# Tuning a minibinder against a bacterial nitroreductase

Our target is a bacterial nitroreductase.

Target sequence: MAGEPSAQPPPRGLARFLMRAPIWLYRLGLGWLLGKRFLLLTHTGRKTGRPRQNVLEVVRHDRPTGVYIVASGWGEKSQWFRNIQKTPEVLIQVGSRRMEATTVRLSPAEGQRELLDYSRRYPFAFRAITRRMLGQAVPATEQECLRLAQWVPLMALRTKQRKL

Starting minibinder: EDEDEDEEYDPFVVLQFLAYLYERFKKDGASDEALELVKFYVKTIAKAFPDDDSVDDFIKLFLKEMDEQ

Here is the predicted structure of the unmutated complex.
């Protein structure tokens, strides 16, 4: 049985509040609590043109280039992933900092390297995503990370450089 | 169907967020009450997705590796 996200109607009451809390933290100016480990993505709906938001885990932040690497545990079916294929220009918020960015999909080889590095920095999160996507926790080997990269799209969010 | 709604109620991202908070709270020496609040949050999410095997697997892994030390 696949461990995919529920497509059920939204939960109500306390559960609804708790499911939306990460977005609320950013909206209330409390994004600093999530440090650089998460970001709020604002993307453009492919049919409506309206802004949509969701929270993504940061796989890596490359300080010299200003690039953020993110992953989707839902593969290509997620709404945010489909939306950015049409409109790659997005806004991201990391901590309290808001930035414009353009999204680019990583190759499987690039994703493999990012997942290997991710496993060393966040071993619990790596085991959790492998259990979800591969059906069991796997060691962080080159072979397993390449396999995982086939199922977990990684995206580079290239922030707008102010400079010149 | 899926239009471009942000109504994807994905418990996995929330659970990753909670695991991050729990780890930070333990590292920073947070009170037992704060740690229990995070665990309550985790369990409340689990109850909202009772048929999701990945949520159940996550919670078992979380309790084994993050809570028990």
């Amino acid at each position: 049985m696949a461990g995919e996200p529920s497509a059920q109607p939204p939960p109500r009451g306390l559960a609804r509040f708790l499911m939306r809390a990460p977005i609320w933290l950013y909206r209330l100016g409390l994004g600093w609590l999530l440090g650089k480990r998460f970001l709020l993505l604002t993307h453009t709906g492919r049919k409506t043109g309206r802004p949509r938001q969701n929270v993504l885990e940061v796989v890596r932040h490359d300080r010299p280039t200003g690039v953020y690497i993110v992953a989707s545990g839902w593969g290509e079916k997620s709404q945010w992933f489909r939306n950015i294929q049409k409109t790659p220009e997005v806004l991201i918020q990391v901590g309290s900092r808001r930035m414009e960015a353009t999204t680019v999909r990583l190759s499987p080889a690039e994703g493999q390297r990012e997942l290997l590095d991710y496993s060393r920095r966040y071993p619990f999160a790596f085991r959790a995503i492998t259990r979800r996507m591969l059906g069991q926790a796997v060691p962080a080997t080159e072979q397993e990370c390449l396999r995982l990269a086939q199922w977990v799209p990684l995206m580079a969010l290239r922030t707008k450089q102010r400079k010149l | 169907e899926d239009e471009d709604e942000d109504e994807e109620y994905d418990p996995f991202v929330v659970l990753q967020f909670l695991a991050y908070l729990y780890e930070r709270f333990k590292k920073d020496g947070a009170s037992d009450e704060a740690l229990e609040l995070v665990k309550f949050y985790v369990k409340t999410i689990a109850k909202a997705f009772p048929d999701d095997d990945s949520v159940d697997d996550f919670i078992k892994l979380f309790l084994k590796e993050m809570d028990e030390q």

Every structure and every change in binding here comes from computation, with nothing measured at the bench.

## Step 1: p.Glu1Ser/p.Phe58Leu

If we introduce p.Glu1Ser/p.Phe58Leu into the binder, the predicted verdict for binding is improvement. Position 1 makes no lasting contact either way. In the third helix, Phe58 lies against the target's Phe124 and Ala128, whereas Leu58 meets its Arg132. The smaller side chain may fit more comfortably, but we cannot divide the credit between the mutations. This design becomes the incumbent, the one we build on and compare against.

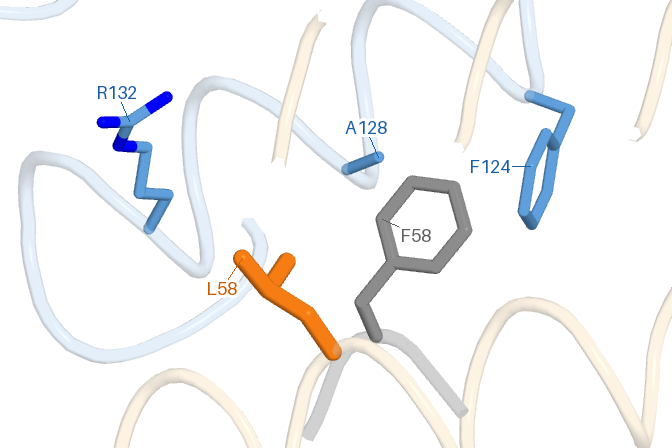
Here is p.Phe58Leu near target Phe124, Ala128 and Arg132, with the old side chain gray, the new one orange and target residues blue. Each close-up shows one of several predicted models, with close polar atoms joined by dashes; the description keeps to bonds found in a majority of the models.

## Step 2: p.Leu21Gln/p.Leu61Asp

With p.Leu21Gln/p.Leu61Asp, the binder is expected to bind far less avidly. Gln21, in the first helix, loses a faint touch on target Leu33. Asp61, in the third, abandons target Phe124 and Ala128 and only grazes Arg131. Putting a charge against that hydrophobic patch is a plausible cost, though both leucines go together. We keep the incumbent.

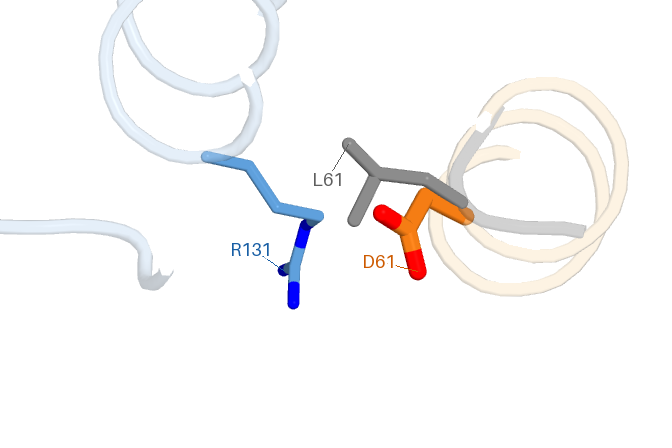
We see p.Leu61Asp near target Arg131, with the old binder overlaid on the new pose.

## Step 3: p.Glu5Ala/p.Ile45Trp

We try p.Glu5Ala/p.Ile45Trp, and modelled binding drops. The binder's loop residue Glu5 hydrogen-bonds to the target from Arg46 through Thr48 and forms a salt bridge with Arg52; alanine can replace neither interaction. In the second helix, Trp45 keeps isoleucine's contact with target Met19 but loses Leu18. The pose also moves, so lost polar bonds or added bulk could be responsible. Neither mutation stays.

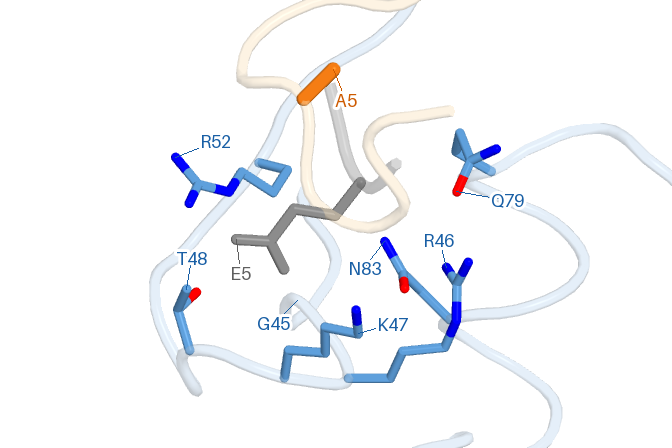
This is p.Glu5Ala, with target Arg46, Lys47, Thr48 and Arg52 among the residues drawn.

## Step 4: p.Gln16Arg/p.Lys47Ala

If p.Gln16Arg/p.Lys47Ala goes in, the computed verdict is improvement. In the first helix, Gln16 hydrogen-bonds to target Glu57 and Tyr118. Arg16 instead makes a salt bridge with Glu57, stays against Phe38 and reaches Ala125, despite the like charge of target Arg37 nearby.

In the second helix, Ala47 brushes target Arg12 and Ala15, where lysine had no stable contact. Removing a positive charge near an arginine could help too, so the gain belongs to the pair. We have a new incumbent.

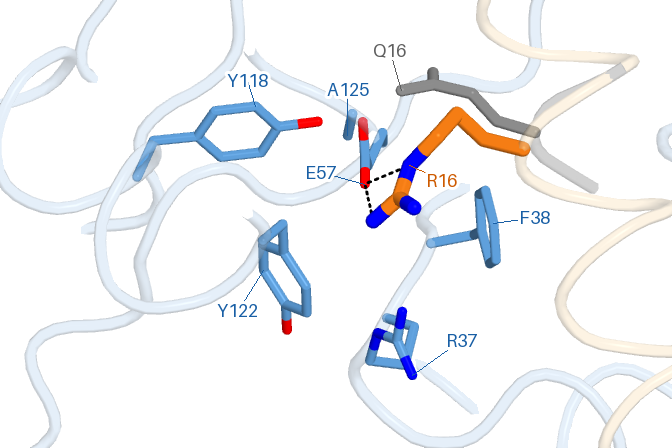
Here p.Gln16Arg appears with target Arg37, Phe38, Glu57, Tyr118 and Ala125.

## Step 5: p.Ala48Leu/p.Ser54Ala

With p.Ala48Leu/p.Ser54Ala, the model expects less avid binding. Leu48, in the second helix, presses more fully against target Ala15, while Ala54, in the third, loses serine's slight contact with Arg132. Binder Tyr9 and Pro11 also lose interactions with target Trp74. Perhaps leucine nudges the binder out of place, but neither mutation is isolated. The incumbent holds.

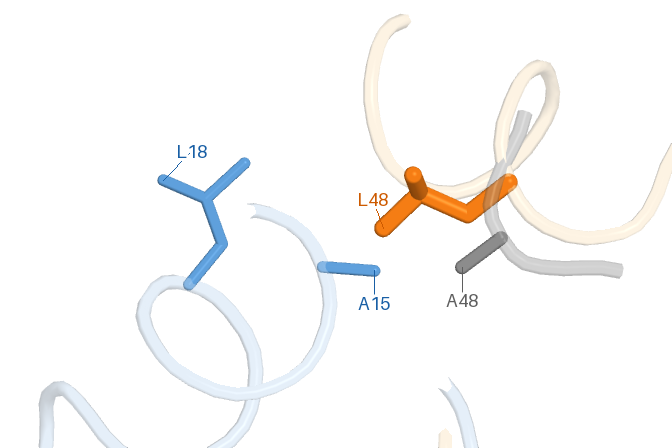
The old binder is overlaid on the new pose to show p.Ala48Leu near target Ala15 and Leu18.

## Step 6: p.Tyr9Gln

Next we try p.Tyr9Gln, and predicted binding rises. In the loop before the first helix, Tyr9 rests against target Met19 and Arg20, its backbone hydrogen-bonded to Trp74. Gln9 keeps Met19, gives up the others, and contacts Val55, hydrogen-bonding to its backbone. Binder Glu7 also gains a backbone hydrogen bond to target Arg20. A slim, flexible amide seems to suit the edge of this target strand better than a ring. We carry Gln9 forward.

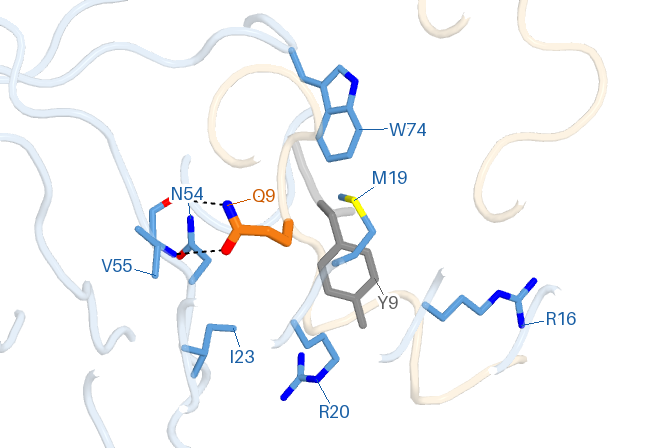
This view shows p.Tyr9Gln with target Met19, Arg20, Val55 and Trp74.

## Step 7: p.Phe12Glu/p.Phe62Trp

If we introduce p.Phe12Glu/p.Phe62Trp, the predicted verdict is severe impairment. Phe12, in the first helix, nestles against target Ala125, Ala128 and Ile129. Glu12 keeps Ala128 and gains a salt bridge to Arg132, but leaves the others. In the third helix, Trp62 only skims target Phe124, where phenylalanine covered both it and Ala128. Both mutations thin the hydrophobic contact with one target helix, a likely reason for the fall. We discard them.

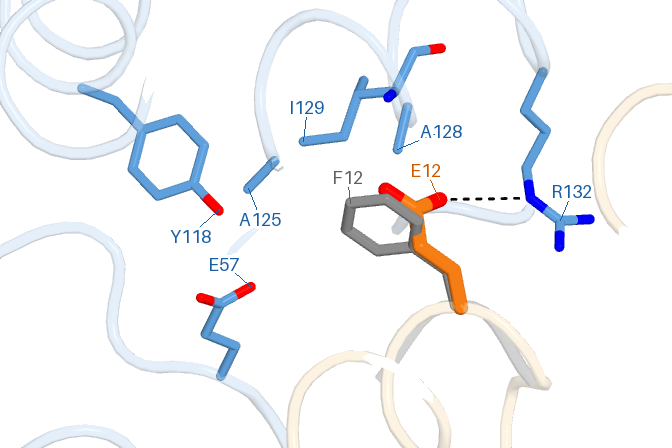
Here is p.Phe12Glu beside target Ala125, Ala128, Ile129 and Arg132.

## Step 8: p.Phe12Leu

With p.Phe12Leu, the binder may well bind less avidly, says the model. Leu12 meets target Ala128 and Arg132 but misses Ala125 and Ile129, and binder Phe62 loses target Phe124. This mutation comes alone, so we can infer that being hydrophobic is not enough: the ring's size and shape seem to matter. Phe12 stays.

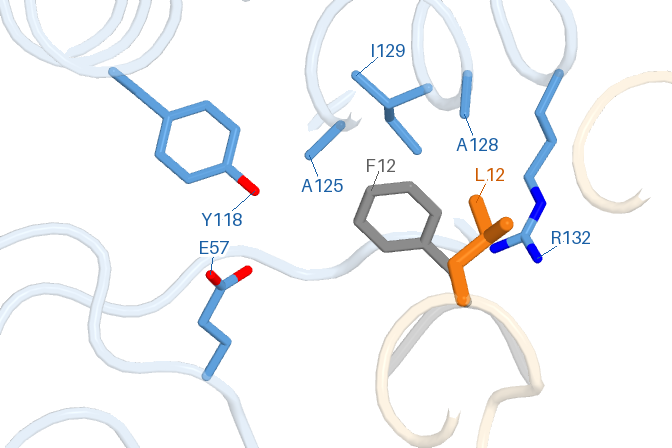
Now p.Phe12Leu is shown with target Ala125, Ala128, Ile129 and Arg132.

## Step 9: p.Phe12Glu/p.Ala48Asp

We try p.Phe12Glu/p.Ala48Asp, and computed binding drops sharply. Glu12 pairs with target Arg132 but leaves the hydrophobic patch entirely. Asp48 only brushes target Arg12 and Ala15, where alanine sat snugly on Ala15. The salt bridge apparently cannot repay these losses, though we cannot tell aspartate's share. The incumbent stands.

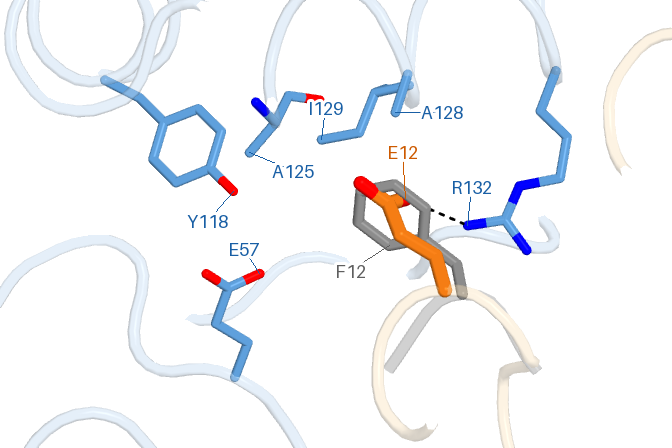
Target Ala125, Ala128, Ile129 and Arg132 are drawn around p.Phe12Glu.

## Step 10: p.Glu36Arg/p.Glu65Gln

If p.Glu36Arg/p.Glu65Gln is introduced, the modelled verdict is essentially no change. Position 36, in the second helix, has no lasting target contact with either charge. In the third helix, Gln65 leans on target Phe124 as glutamate does, a contact that presumably needs no charge. We leave the incumbent alone.

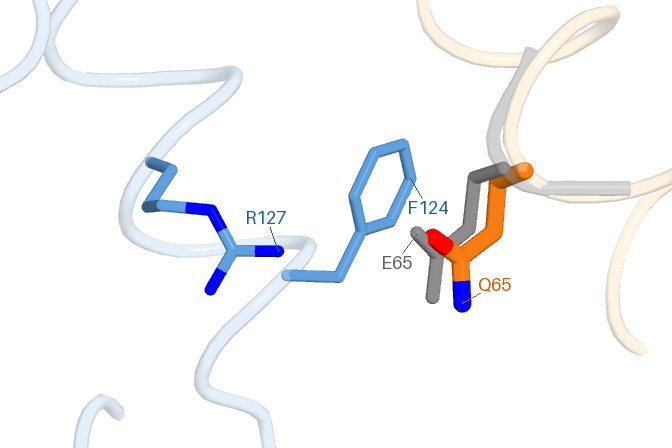
We see p.Glu65Gln near target Phe124 and Arg127.

## Step 11: p.Thr44Gly

With p.Thr44Gly, the binder is predicted to bind much as before. Thr44, in the second helix, touches target Pro10, Leu14, Ala15 and Leu18; glycine retains only glancing contact with Pro10 and Ala15. Glycine also tends to destabilize helices, so the contacts leave this tolerance unexplained. With nothing gained, we keep threonine.

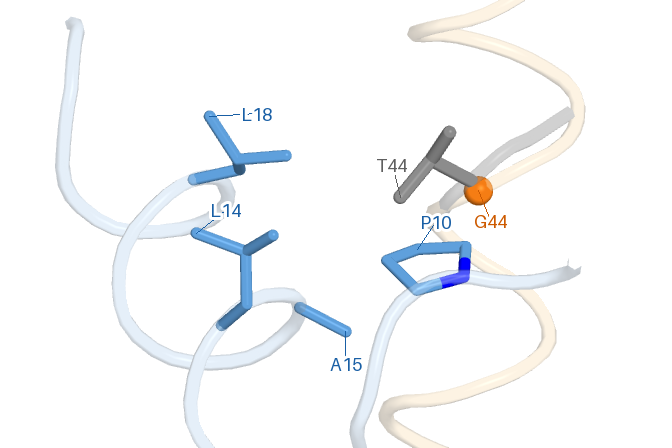
Here p.Thr44Gly appears with target Pro10, Leu14, Ala15 and Leu18.

## Step 12: p.Leu63Ile

We try p.Leu63Ile, and binding drops in the model. Neither side chain holds a contact with the target, yet the binder's neighboring Phe62 and Glu65 both lose target Phe124. Isoleucine branches close to the backbone and suits helices less well, so it may disturb the third helix indirectly. Leu63 remains.

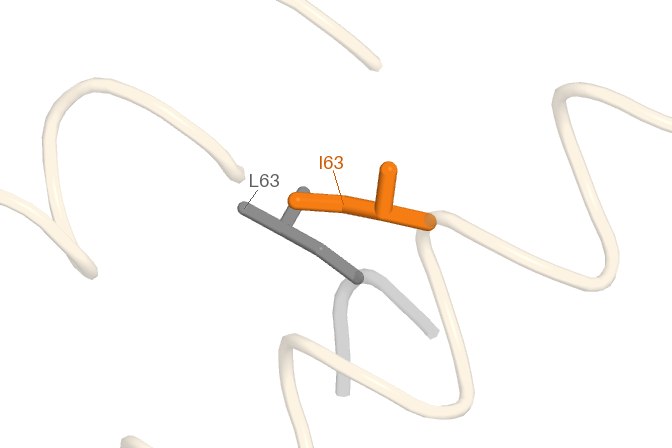
This is p.Leu63Ile, with no target residue close enough to draw.

## Step 13: p.Glu7Tyr/p.Phe12Leu

If we introduce p.Glu7Tyr/p.Phe12Leu, the predicted verdict is impairment. In the binder's loop, Tyr7 lies against target Met19 and Arg20, giving up glutamate's salt bridge and backbone hydrogen bond to Arg20. Leu12 again misses target Ala125 and Ile129, and the pose shifts. Leu12 already lowers the prediction by itself, so we learn little about tyrosine. Neither is kept.

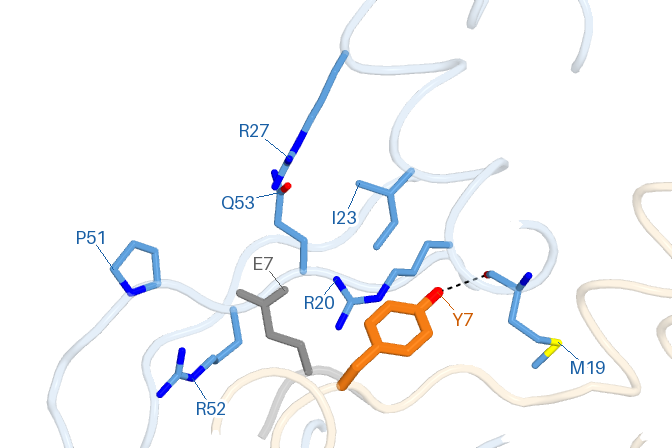
This view shows p.Glu7Tyr with target Met19, Arg20 and Arg52 among its neighbors.

## Step 14: p.Phe12Glu/p.Phe49Tyr

With p.Phe12Glu/p.Phe49Tyr, we get a prediction of far less avid binding. Glu12 again trades the hydrophobic patch for target Arg132. In the loop after the second helix, Tyr49 keeps target Met19 but loses Trp74. Glu12 is never tested alone, but it falls steeply with every partner, making it the likely common cause. The incumbent stays.

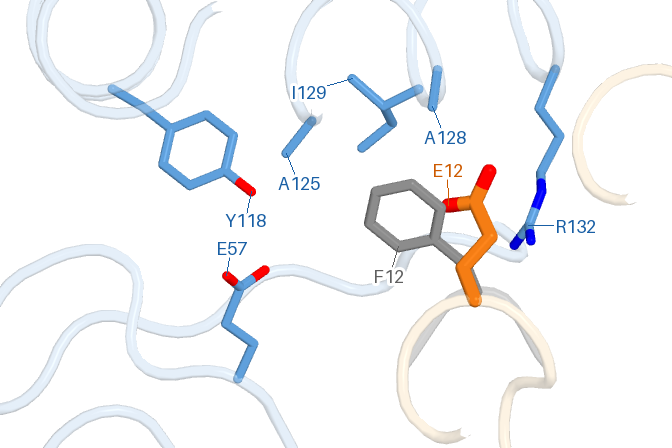
Here p.Phe12Glu is drawn with target Ala125, Ala128, Ile129 and Arg132.

## Step 15: p.Arg16Ile

We try p.Arg16Ile, and predicted binding holds about steady. Ile16 keeps contact with target Phe38, Glu57 and Ala125, shedding both the salt bridge to Glu57 and the like-charge encounter with Arg37. Those effects may cancel, or filling the space may be what counts. Either way, the salt bridge looks dispensable. We retain Arg16.

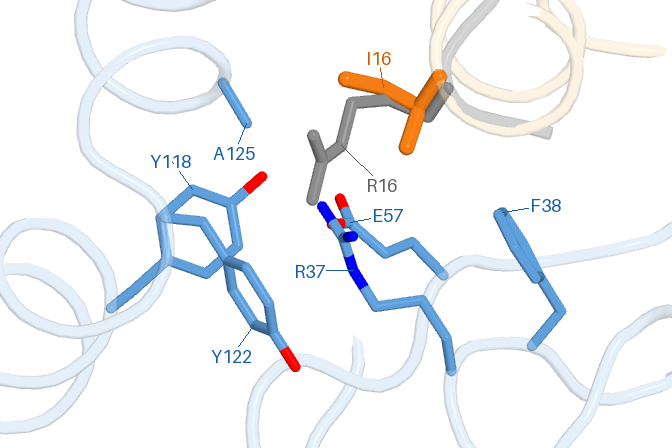
We see p.Arg16Ile with target Arg37, Phe38, Glu57 and Ala125.

## Step 16: p.Glu65Gln

If p.Glu65Gln goes in by itself, the computed verdict is no real change. The contact with target Phe124 survives, supporting our inference that the charge here matters little. Glu65 stays in the incumbent.

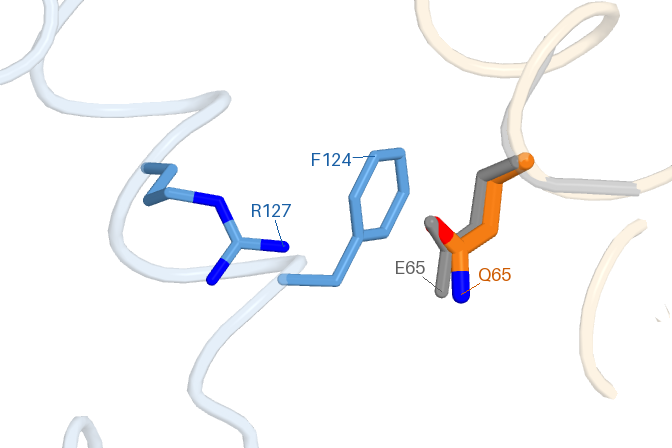
Target Phe124 and Arg127 are shown beside p.Glu65Gln.

## Step 17: p.Glu8Gln

With p.Glu8Gln, the binder is expected to bind about as before. The loop residue Glu8 touches target Trp74, Ser78 and Gln79, hydrogen-bonding to the Gln79 backbone. Gln8 only skims target Arg16, Met19 and Trp74, but binder Gln9 gains a hydrogen bond to target Asn54, perhaps compensating. We keep Glu8.

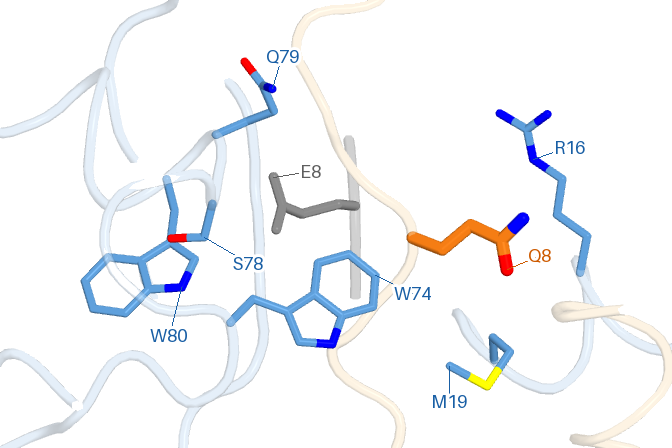
Here is p.Glu8Gln with target Arg16, Met19, Trp74, Ser78 and Gln79.

## What this target wants

Our best design is the incumbent from step 6, carrying p.Glu1Ser/p.Tyr9Gln/p.Gln16Arg/p.Lys47Ala/p.Phe58Leu. Its interface is modelled with confidence, and its predicted binding is far better than at the start.

Final sequence: SDEDEDEEQDPFVVLRFLAYLYERFKKDGASDEALELVKFYVKTIAAAFPDDDSVDDLIKLFLKEMDEQ

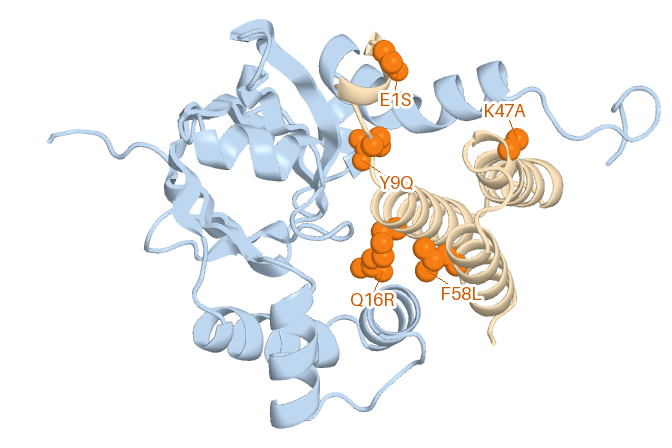
The whole final complex shows the target in pale blue, the binder in pale orange and the side chains changed from the start as orange spheres.

The predictions favor hydrophobic cover for the target helix around Phe124 to Ile129. Phe12 is the clearest case, backed by Leu58, Leu61 and Phe62, with Leu63 apparently helping indirectly. Binder Val13, Phe17 and Tyr20 gather around target Phe38, while Ile45 and Phe49 meet Met19, though none of these is tested alone.

In the binder's opening loop, the predictions favor glutamine over tyrosine at position 9, where it can bond to the target's Val55 backbone. Around it, Asp6, Glu7 and Asp10 pair with target Arg52, Arg20 and Arg132. Position 16 accepts arginine or isoleucine, and positions 8, 44 and 65 tolerate the changes we try. Alanine at 48 fares better than leucine or aspartate, though those come only in pairs.

Above all, the predictions argue against shrinking Phe12 or putting acidic side chains on the hydrophobic patch, even when a target arginine offers a salt bridge in return.